Fitting a minibinder to biotin carboxylase

A lone histidine sits in a loop at our site on bacterial biotin carboxylase, among strands that mix charged, polar and hydrophobic side chains. The binder is a small helical protein of 71 residues. All structures and binding effects here are computed, and would need experiments to confirm them.

Target: MEEMRSIHSVMPYSGASSAMGNSHDHATRSELGRRIARLCNAEFLEAGRNGFGGAAATGAGLFWIPNDVLTREEAAELGISRADQLFGGVVPRPFVGTKIVSHGLLADNAAAPPGWAHGLAARLADAVLRGFSVFSAADARAAGRLLLAHGPIRLKDVKGTAGKGQTVVATGAELDRAIADIPPPDLAGHGLVIEQNLEDVVTYSVGTVSLFGQTIAYWGTQRLTLDNHGEVAYGGSQLHCVRGGFAALKRQLLAPELAEAVDKAARYDRALFDAYPGLFASRRNYDVALGRDGQGRQRIGVLEQSWRAGGASGAEMLAFEAFAAQPDRAAITCATVEVYGDVDAAPPEAALYYSGVDPVVGPLSKYAVEL

Starting binder: MIKKNPKLYKFFKEVFKNFRKLSEEEQLEEALKLAKKIRLDNSKFNQEQLAELAVEMLKKYPDKTFDEVIK

This is the structural model for those sequences.
């Protein structure tokens, strides 16, 4: 028996390793939750640190806003079995929530995590850049050398922690040195993406959000800012949203490269959700790169997915709110803005998500606006 | 830090020093050309994002040098 629309409470969730309290990320999810609760005429409940702020019930009528993609085990603990119970996504295995899924292995018998979907790479080939996912140093060296025949390559750490990031190499010697810097347990446990490098890159966001039987789709761009320490940081997104899914977005009069980016994101989405039983999500975002390869040819490919609330989610919510308030409206352009060093940067008409001094990052305003 | 990345530091410093007299559209065009010329590369961000940031920072800090901004 399935509950169609009996949501009574909306709650944020943070996993065991998450910071608690008044972080700007927690405040952003809380405001997102309050807005979702208003849309479905439910109560917003600020969860306590144990995750049971009024959620001791069976999970019926609860809607969750996790800080990250949930594992199957986490979802089961929260009573989440369907995409209409959260703003985000659930993965059947941890690796499915990372960029490692975007490419195939060097060979069918290559090292891989349990549950690897071997047929997926063939379906993704036209939607992603040329690359491999590898889980051993030997495979990393072999895959890298195959790709180096076509120009410089990019090694992408899927974990993105401990100061490791992305490295561009152009020779076998550089490749070997980059691989040698990766601890073998990290490589075996999390893998490495080795991908053709592009020059002159433009990155689009392409995605969908489905809430309460309604779907929006969008394409967008991201901007940068300087944080309170003079470092480059995410500064916001601008989203061009339409009512409906990827099909509705494809019907827009888009420039050819953008239309191709949208098509590739849609194919990537379909392939992933077909390949991994137990994968479900209400928020689906894909970063798509357009650039030139080592031979000067234009390439367009999906870089990675995000099935969780992100920096653009304030703009996604504004679009939902606008479409709910205006049933005949088909499109809207919205933006999120993050301003460091000014707690009062939001204009009066903005949807305010955070205004304060964050304990880690300092003074910050976060808001969304219709453009 | 930007100071620890010589290409990023050089890029922003050049934009702040020499691009103020250009129109905003020209600032972006020239920043993109400079990023390509110096082969600007950052593990997290592409050349277009960095050029757009540089132009926005010129607008935000009209009376400061780049060194004053990141101080």
């Amino acid at each position: 028996m399935e509950e169609m629309r009996s949501i009574h409470s909306v709650m944020p969730y943070s996993g065991a390793s998450s910071a608690m309290g008044n972080s700007h990320d927690h405040a952003t999810r809380s405001e997102l939750g309050r807005r979702i609760a208003r849309l479905c005429n439910a109560e917003f409940l600020e969860a306590g640190r144990n995750g049971f702020g009024g959620a001791a019930a069976t999970g019926a009528g609860l809607f969750w806003i996790p800080n990250d993609v949930l594992t199957r085990e986490e979802a089961a603990e929260l009573g989440i079995s369907r995409a209409d119970q959260l703003f985000g996504g659930v993965v059947p295995r941890p690796f499915v929530g990372t960029k490692i899924v975007s490419h195939g292995l060097l060979a069918d018998n290559a090292a891989a995590p349990p549950g690897w979907a071997h047929g997926l790479a063939a379906r993704l080939a036209d939607a992603v850049l040329r690359g491999f996912s590898v889980f051993s140093a030997a495979d990393a060296r072999a895959a890298g050398r195959l790709l180096l025949a076509h120009g410089p390559i990019r090694l992408k750490d899927v974990k993105g922690t401990a100061g490791k990031g992305q490295t561009v190499v152009a020779t076998g010697a550089e490749l070997d040195r980059a691989i040698a810097d990766i601890p073998p347990p990290d490589l075996a446990g999390h893998g490495l993406v080795i991908e053709q490098n592009l020059e002159d890159v433009v990155t689009y966001s392409v995605g969908t959000v489905s809430l309460f039987g309604q779907t929006i789709a969008y394409w967008g761009t991201q901007r940068l800012t300087l944080d309170n320490h003079g470092e480059v940081a995410y500064g916001g997104s601008q989203l061009h949203c339409v009512r409906g899914g990827f099909a509705a977005l494809k019907r827009q009069l888009l420039a050819p490269e953008l239309a191709e980016a949208v098509d590739k994101a849609a194919r990537y989405d379909r392939a992933l959700f077909d390949a991994y039983p137990g994968l479900f999500a209400s928020r689906r975002n894909y970063d798509v790169a357009l650039g030139r390869d080592g031979q000067g040819r234009q390439r367009i490919g999906v870089l990675e997915q995000s099935w969780r609330a992100g920096g653009a989610s304030g703009a996604e919510m504004l679009a939902f709110e606008a479409f709910a308030a205006q049933p005949d409206r088909a499109a809207i352009t919205c933006a999120t803005v993050e301003v460091y060093g000014d707690v009062d940067a939001a204009p009066p008409e903005a949807a305010l998500y955070y205004s304060g001094v964050d304990p880690v990052v300092g003074p910050l305003s976060k808001y969304a606006v219709e453009l | 830090m930007i100071k620890k990345n010589p290409k990023l530091y050089k890029f922003f410093k050049e934009v702040f020093k020499n691009f103020r007299k250009l129109s905003e559209e020209e600032q972006l065009e020239e920043a993109l050309k400079l990023a390509k010329k110096i082969r600007l590369d950052n593990s997290k961000f592409n050349q277009e994002q960095l050029a757009e940031l540089a132009v926005e920072m010129l607008k935000k800090y009209p009376d400061k040098t780049f060194d004053e901004v990141i101080k």

The starting design cannot be placed on the target with confidence. Each round makes one or more substitutions in the incumbent, the best design so far, and compares the variant with it.

Q: How is predicted binding affected by N46→V, in a binder loop?

A: Negatively. Valine replaces a polar amide with a branched hydrocarbon, but neither version docks convincingly, so there are no contacts to explain the drop. The starting design stays.

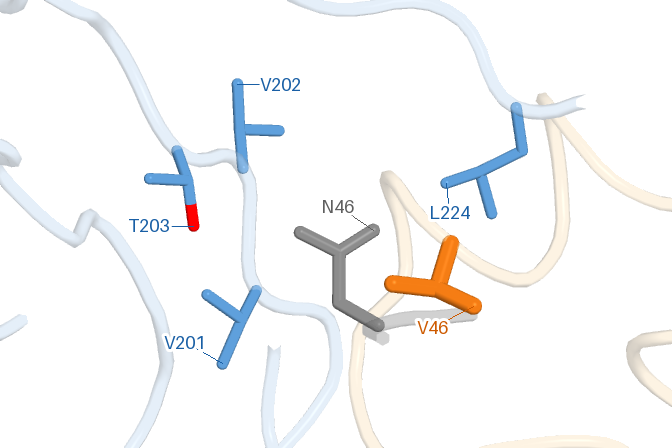
N46→V near target V201, V202, T203 and L224, with the old side chain gray, the new one orange and target residues blue, as in all close-ups. The close-ups each come from a single predicted structure, whose polar contacts are dashed; the text goes by what most predictions agree on, which may be fewer bonds.

Q: Does L53→W, in the binder's third helix, weaken predicted binding?

A: Yes, it does. The indole may be too bulky here, though that is a guess while the binder still lacks a dependable placement. L53 stays.

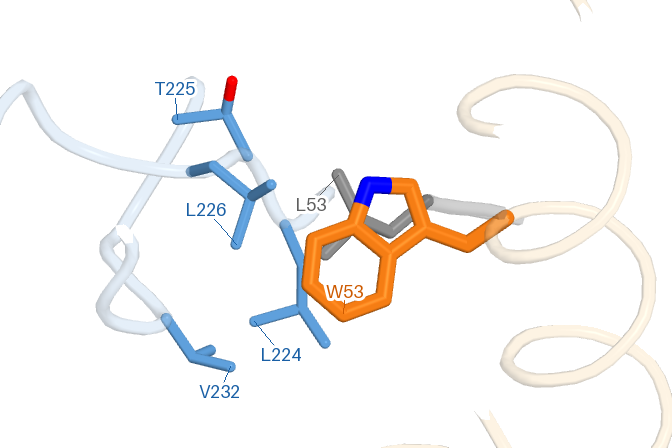
L53→W with target L224, T225, L226 and V232.

Q: What is the predicted effect of E48→H, also in the third helix?

A: Positive, and by a wide margin. The binder now takes up a credible position, with H48 resting against target V202. The site includes the acidic E199 and D200, so shedding a negative charge may help, as may offering valine a ring to lie against. This variant becomes the incumbent.

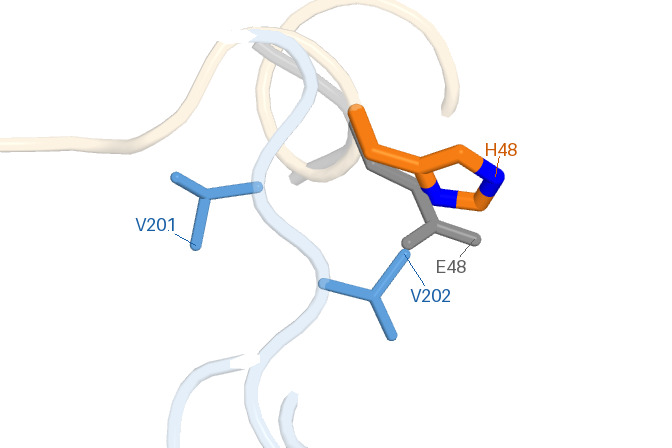
E48→H with target V201 and V202.

Q: Is the variant with F45→Y, in a binder loop, expected to be a stronger binder?

A: No, it should bind about as well. Both rings lie against target L224 and V232. Tyrosine's hydroxyl adds a hydrogen bond to the V232 backbone, which perhaps only repays the cost of taking that group out of water. F45 stays.

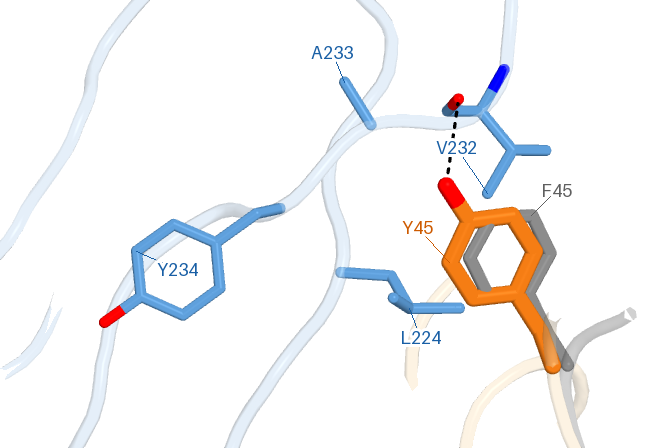
F45→Y with target L224, V232, A233 and Y234.

Q: Should we expect the N46→W variant to keep, gain or lose binding?

A: It is likely to lose a great deal. In the incumbent, N46 touches target V201 and hydrogen-bonds to T203. With tryptophan, the whole binder loses its reliable placement, which suggests there is too little room for so large a ring. We keep N46.

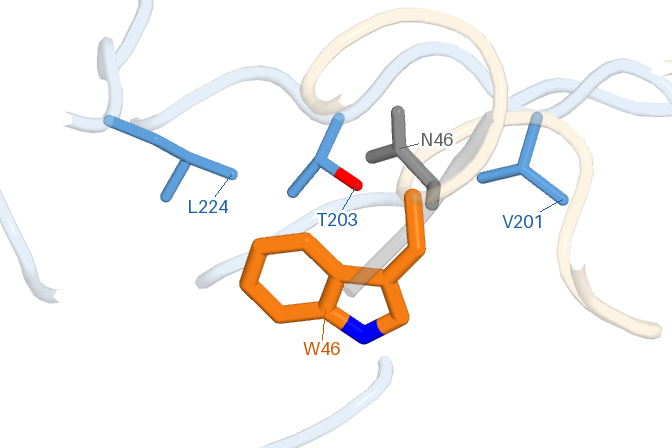
N46→W, laid onto the earlier design's pose, with target V201, T203 and L224.

Q: Can you tell me whether F45→W improves or worsens predicted binding?

A: It improves it. Tryptophan keeps phenylalanine's contacts with target L224 and V232 and reaches on to A233 and Y234. Since tyrosine made little difference, broader coverage of this hydrophobic patch seems more useful than an added hydroxyl. W45 joins the incumbent.

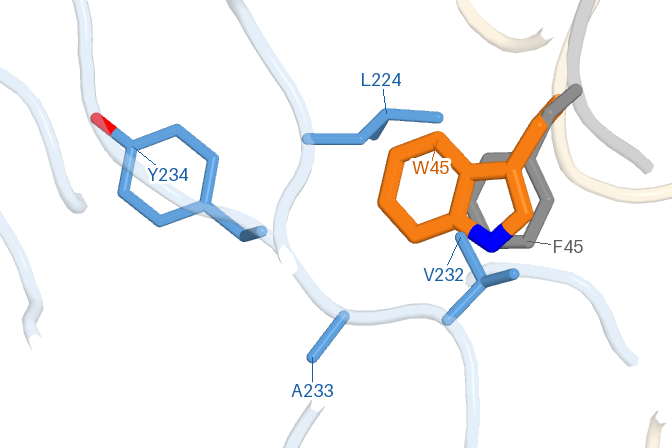
F45→W with target L224, V232, A233 and Y234.

Q: How is modelled binding affected by K21→N, in a binder loop?

A: It isn't, really. Neither lysine nor asparagine makes lasting contact with the target, so the lost charge probably has little to act on. K21 stays.

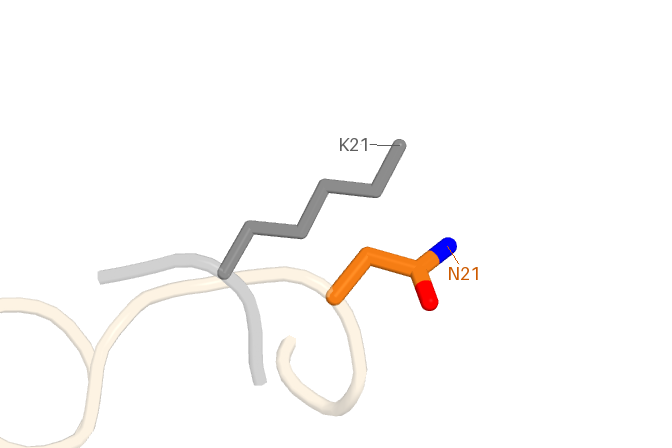
K21→N, with no target residue close enough to draw.

Q: Do the binder loop substitutions S43→Q and W45→Y together weaken predicted binding?

A: Yes, they do. S43 hydrogen-bonds to the backbone of target G163 and touches Q166, whereas the longer glutamine just leans on G165. Tyrosine holds L224 and V232 but gives up A233 and Y234. The smaller ring plausibly costs something, given the earlier rounds at 45, but this pair cannot apportion the blame. Neither is kept.

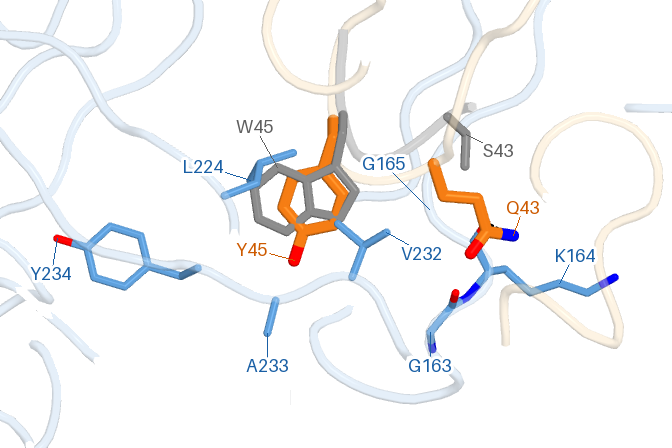
W45→Y and S43→Q with target G163, G165, L224, V232, A233 and Y234.

Q: What does N46→S do to predicted binding?

A: Helps. Serine still touches target V201, though the hydrogen bond to T203 goes, as does binder S43's contact with Q166. In exchange, binder D41 settles against target V168 and bonds to R154 through its own backbone, while binder N42 hydrogen-bonds to the V168 backbone.

A small polar residue may let this loop seat better, which would also fit the poorer showings of valine and tryptophan. S46 is carried forward.

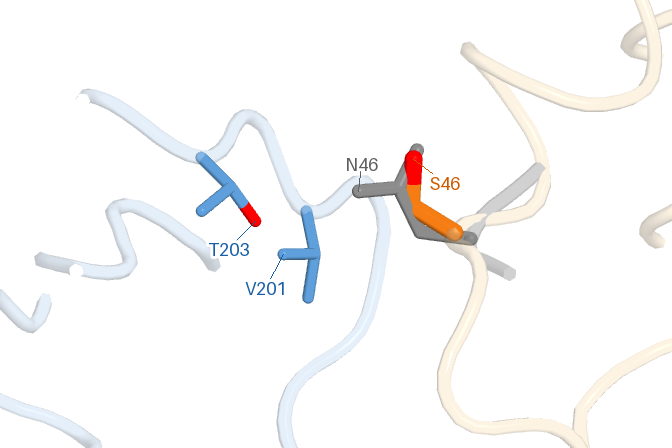
N46→S with target V201 and T203.

Q: Is the variant with L50→H, in the third helix, predicted to bind more strongly?

A: No, about the same. Leucine touches target L224 and V232, histidine only L224. Binder L8 picks up V232 as W45 lets go of it, and binder Q49 gains a hydrogen bond to the target's Q222 backbone while the I2 backbone loses its bond to target E231. The trades appear to cancel, and L50 stays.

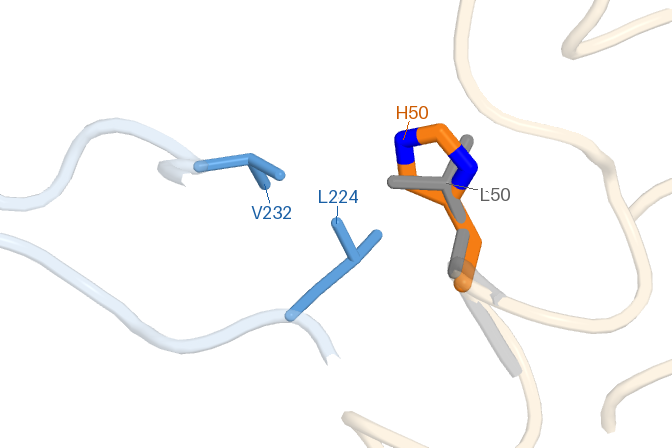
L50→H with target L224 and V232.

Q: I'd like to know whether the binder loop pair R39→N and K44→R is expected to keep, gain or lose binding.

A: It is likely to lose, and heavily. R39 forms a salt bridge with target E199, while the short, neutral asparagine finds no steady partner. K44 only grazes target Q166, and arginine moves onto G163. The links from binder D41 and N42 to target R154 and V168 also vanish. The broken salt bridge is a natural suspect, but neither substitution is tested alone. Both are dropped.

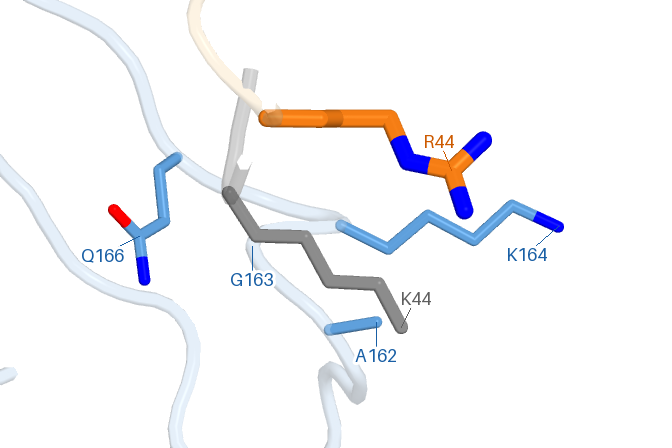
K44→R with target A162, G163, K164 and Q166.

Q: Does K21→N improve or worsen predicted binding now that the incumbent carries S46?

A: Neither; it looks neutral again. Position 21 remains clear of the target with either side chain, and the lysine stays.

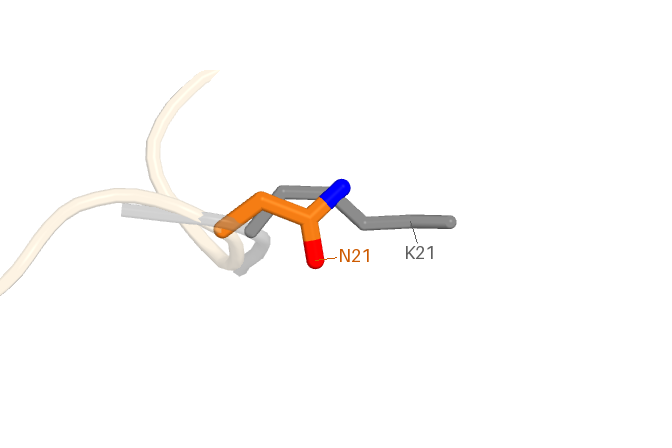
K21→N, with no target residue within drawing range.

Q: How is predicted binding affected by F66→L, in the binder's fourth helix?

A: Hardly at all. Phenylalanine just brushes target L226, and the smaller leucine has no lasting target contact. The bond from binder I2 to target E231 and the contact of binder S46 with V201 also lapse, at little apparent cost. F66 stays.

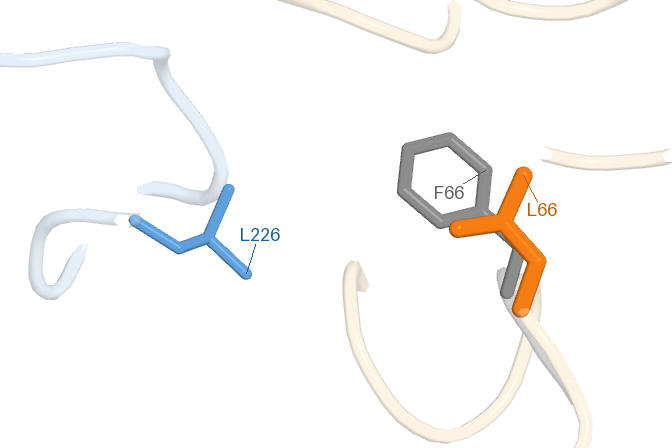
F66→L with target L226.

Q: Does N5→D, in the binder's opening loop, weaken predicted binding?

A: No, it looks unaffected. Neither residue engages the target, so the new charge is probably left to the solvent. Binder I2 again loses its bond to target E231, which therefore seems dispensable. N5 stays.

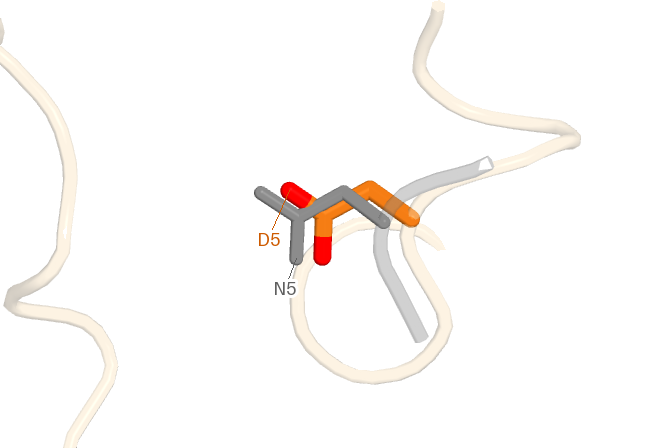
N5→D, with no target residue near enough to show.

Q: What is the predicted effect of M1→I with D41→Y, both in binder loops?

A: Negative, and strongly so. Isoleucine keeps the backbone hydrogen bond to target E231 but loses methionine's packing there. Tyrosine looks attractive locally: it keeps target V168 and turns aspartate's like-charge encounter with E199 into packing and a hydrogen bond. Binder S43 also gains target Q166, W45 regains A233, and binder K36 is no longer close to the like-charged target R292.

However, the backbones of binder residues 41 and 43 both release target R154, and N42 releases V168. Unseating this loop may outweigh the gains, though the two substitutions cannot be separated. The incumbent stands.

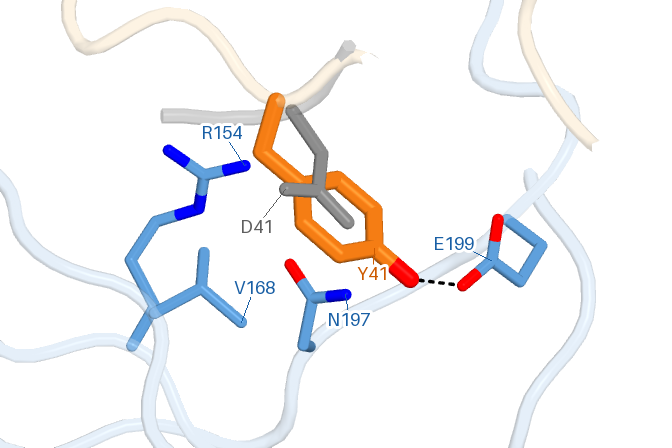
D41→Y with target R154, V168, N197 and E199.

Q: Is the variant combining L50→H and F66→L predicted to be a stronger binder?

A: Yes, stronger. This time H50 touches both target L224 and V232, as leucine did, while L66 gives up the faint contact with L226. Binder W45 trades V232 for Q222, and Q49 hydrogen-bonds to the Q222 backbone. Binder I2 swaps its bond to E231 for a backbone-to-backbone bond with target G230.

Each substitution was neutral alone on this same incumbent, so the gain belongs to the pair, perhaps through a small shift in how the helices sit. Both are kept.

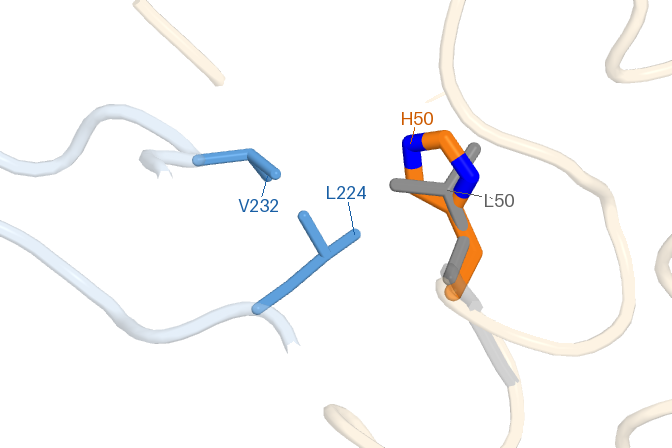
L50→H with target L224 and V232.

That variant is the best overall. It carries F45→W, N46→S, E48→H, L50→H and F66→L, and is predicted to bind far better than the start, with a confidently modelled interface.

Final binder: MIKKNPKLYKFFKEVFKNFRKLSEEEQLEEALKLAKKIRLDNSKWSQHQHAELAVEMLKKYPDKTLDEVIK

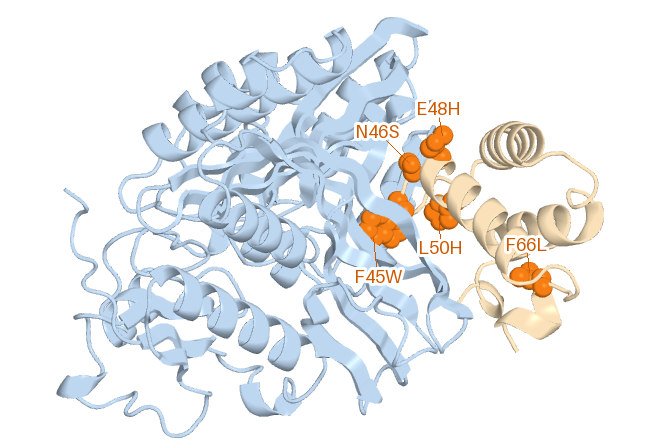
The final complex, with the target pale blue, the binder pale orange and side chains that differ from the start as orange spheres.

So what does this target want? The predictions favor generous coverage of its L224 and V232. Binder H50 and L53 touch both, I2 and F12 add to V232, and I70 covers nearby L226 and G230. Position 45 does best with tryptophan, which ends up spanning target Q222, L224 and Y234. Histidine at 50 pays off only alongside leucine at 66. Histidine is also much preferred to glutamate at 48, although it has no steady target contact in the final model.

On the polar side, the models favor a small residue such as serine at 46, and keeping binder D41, N42 and S43 seated against target R154 and V168, through hydrogen bonds that involve backbone atoms. Basic side chains at binder 36 and 39 meet target D200 and E199, though their value is never isolated. The substitutions at 5 and 21 make little difference. The predictions argue against valine or tryptophan at 46, against tryptophan at 53 (tried only before the binder had a clear placement), and against changes that pull the loop around 41 off the target's strands.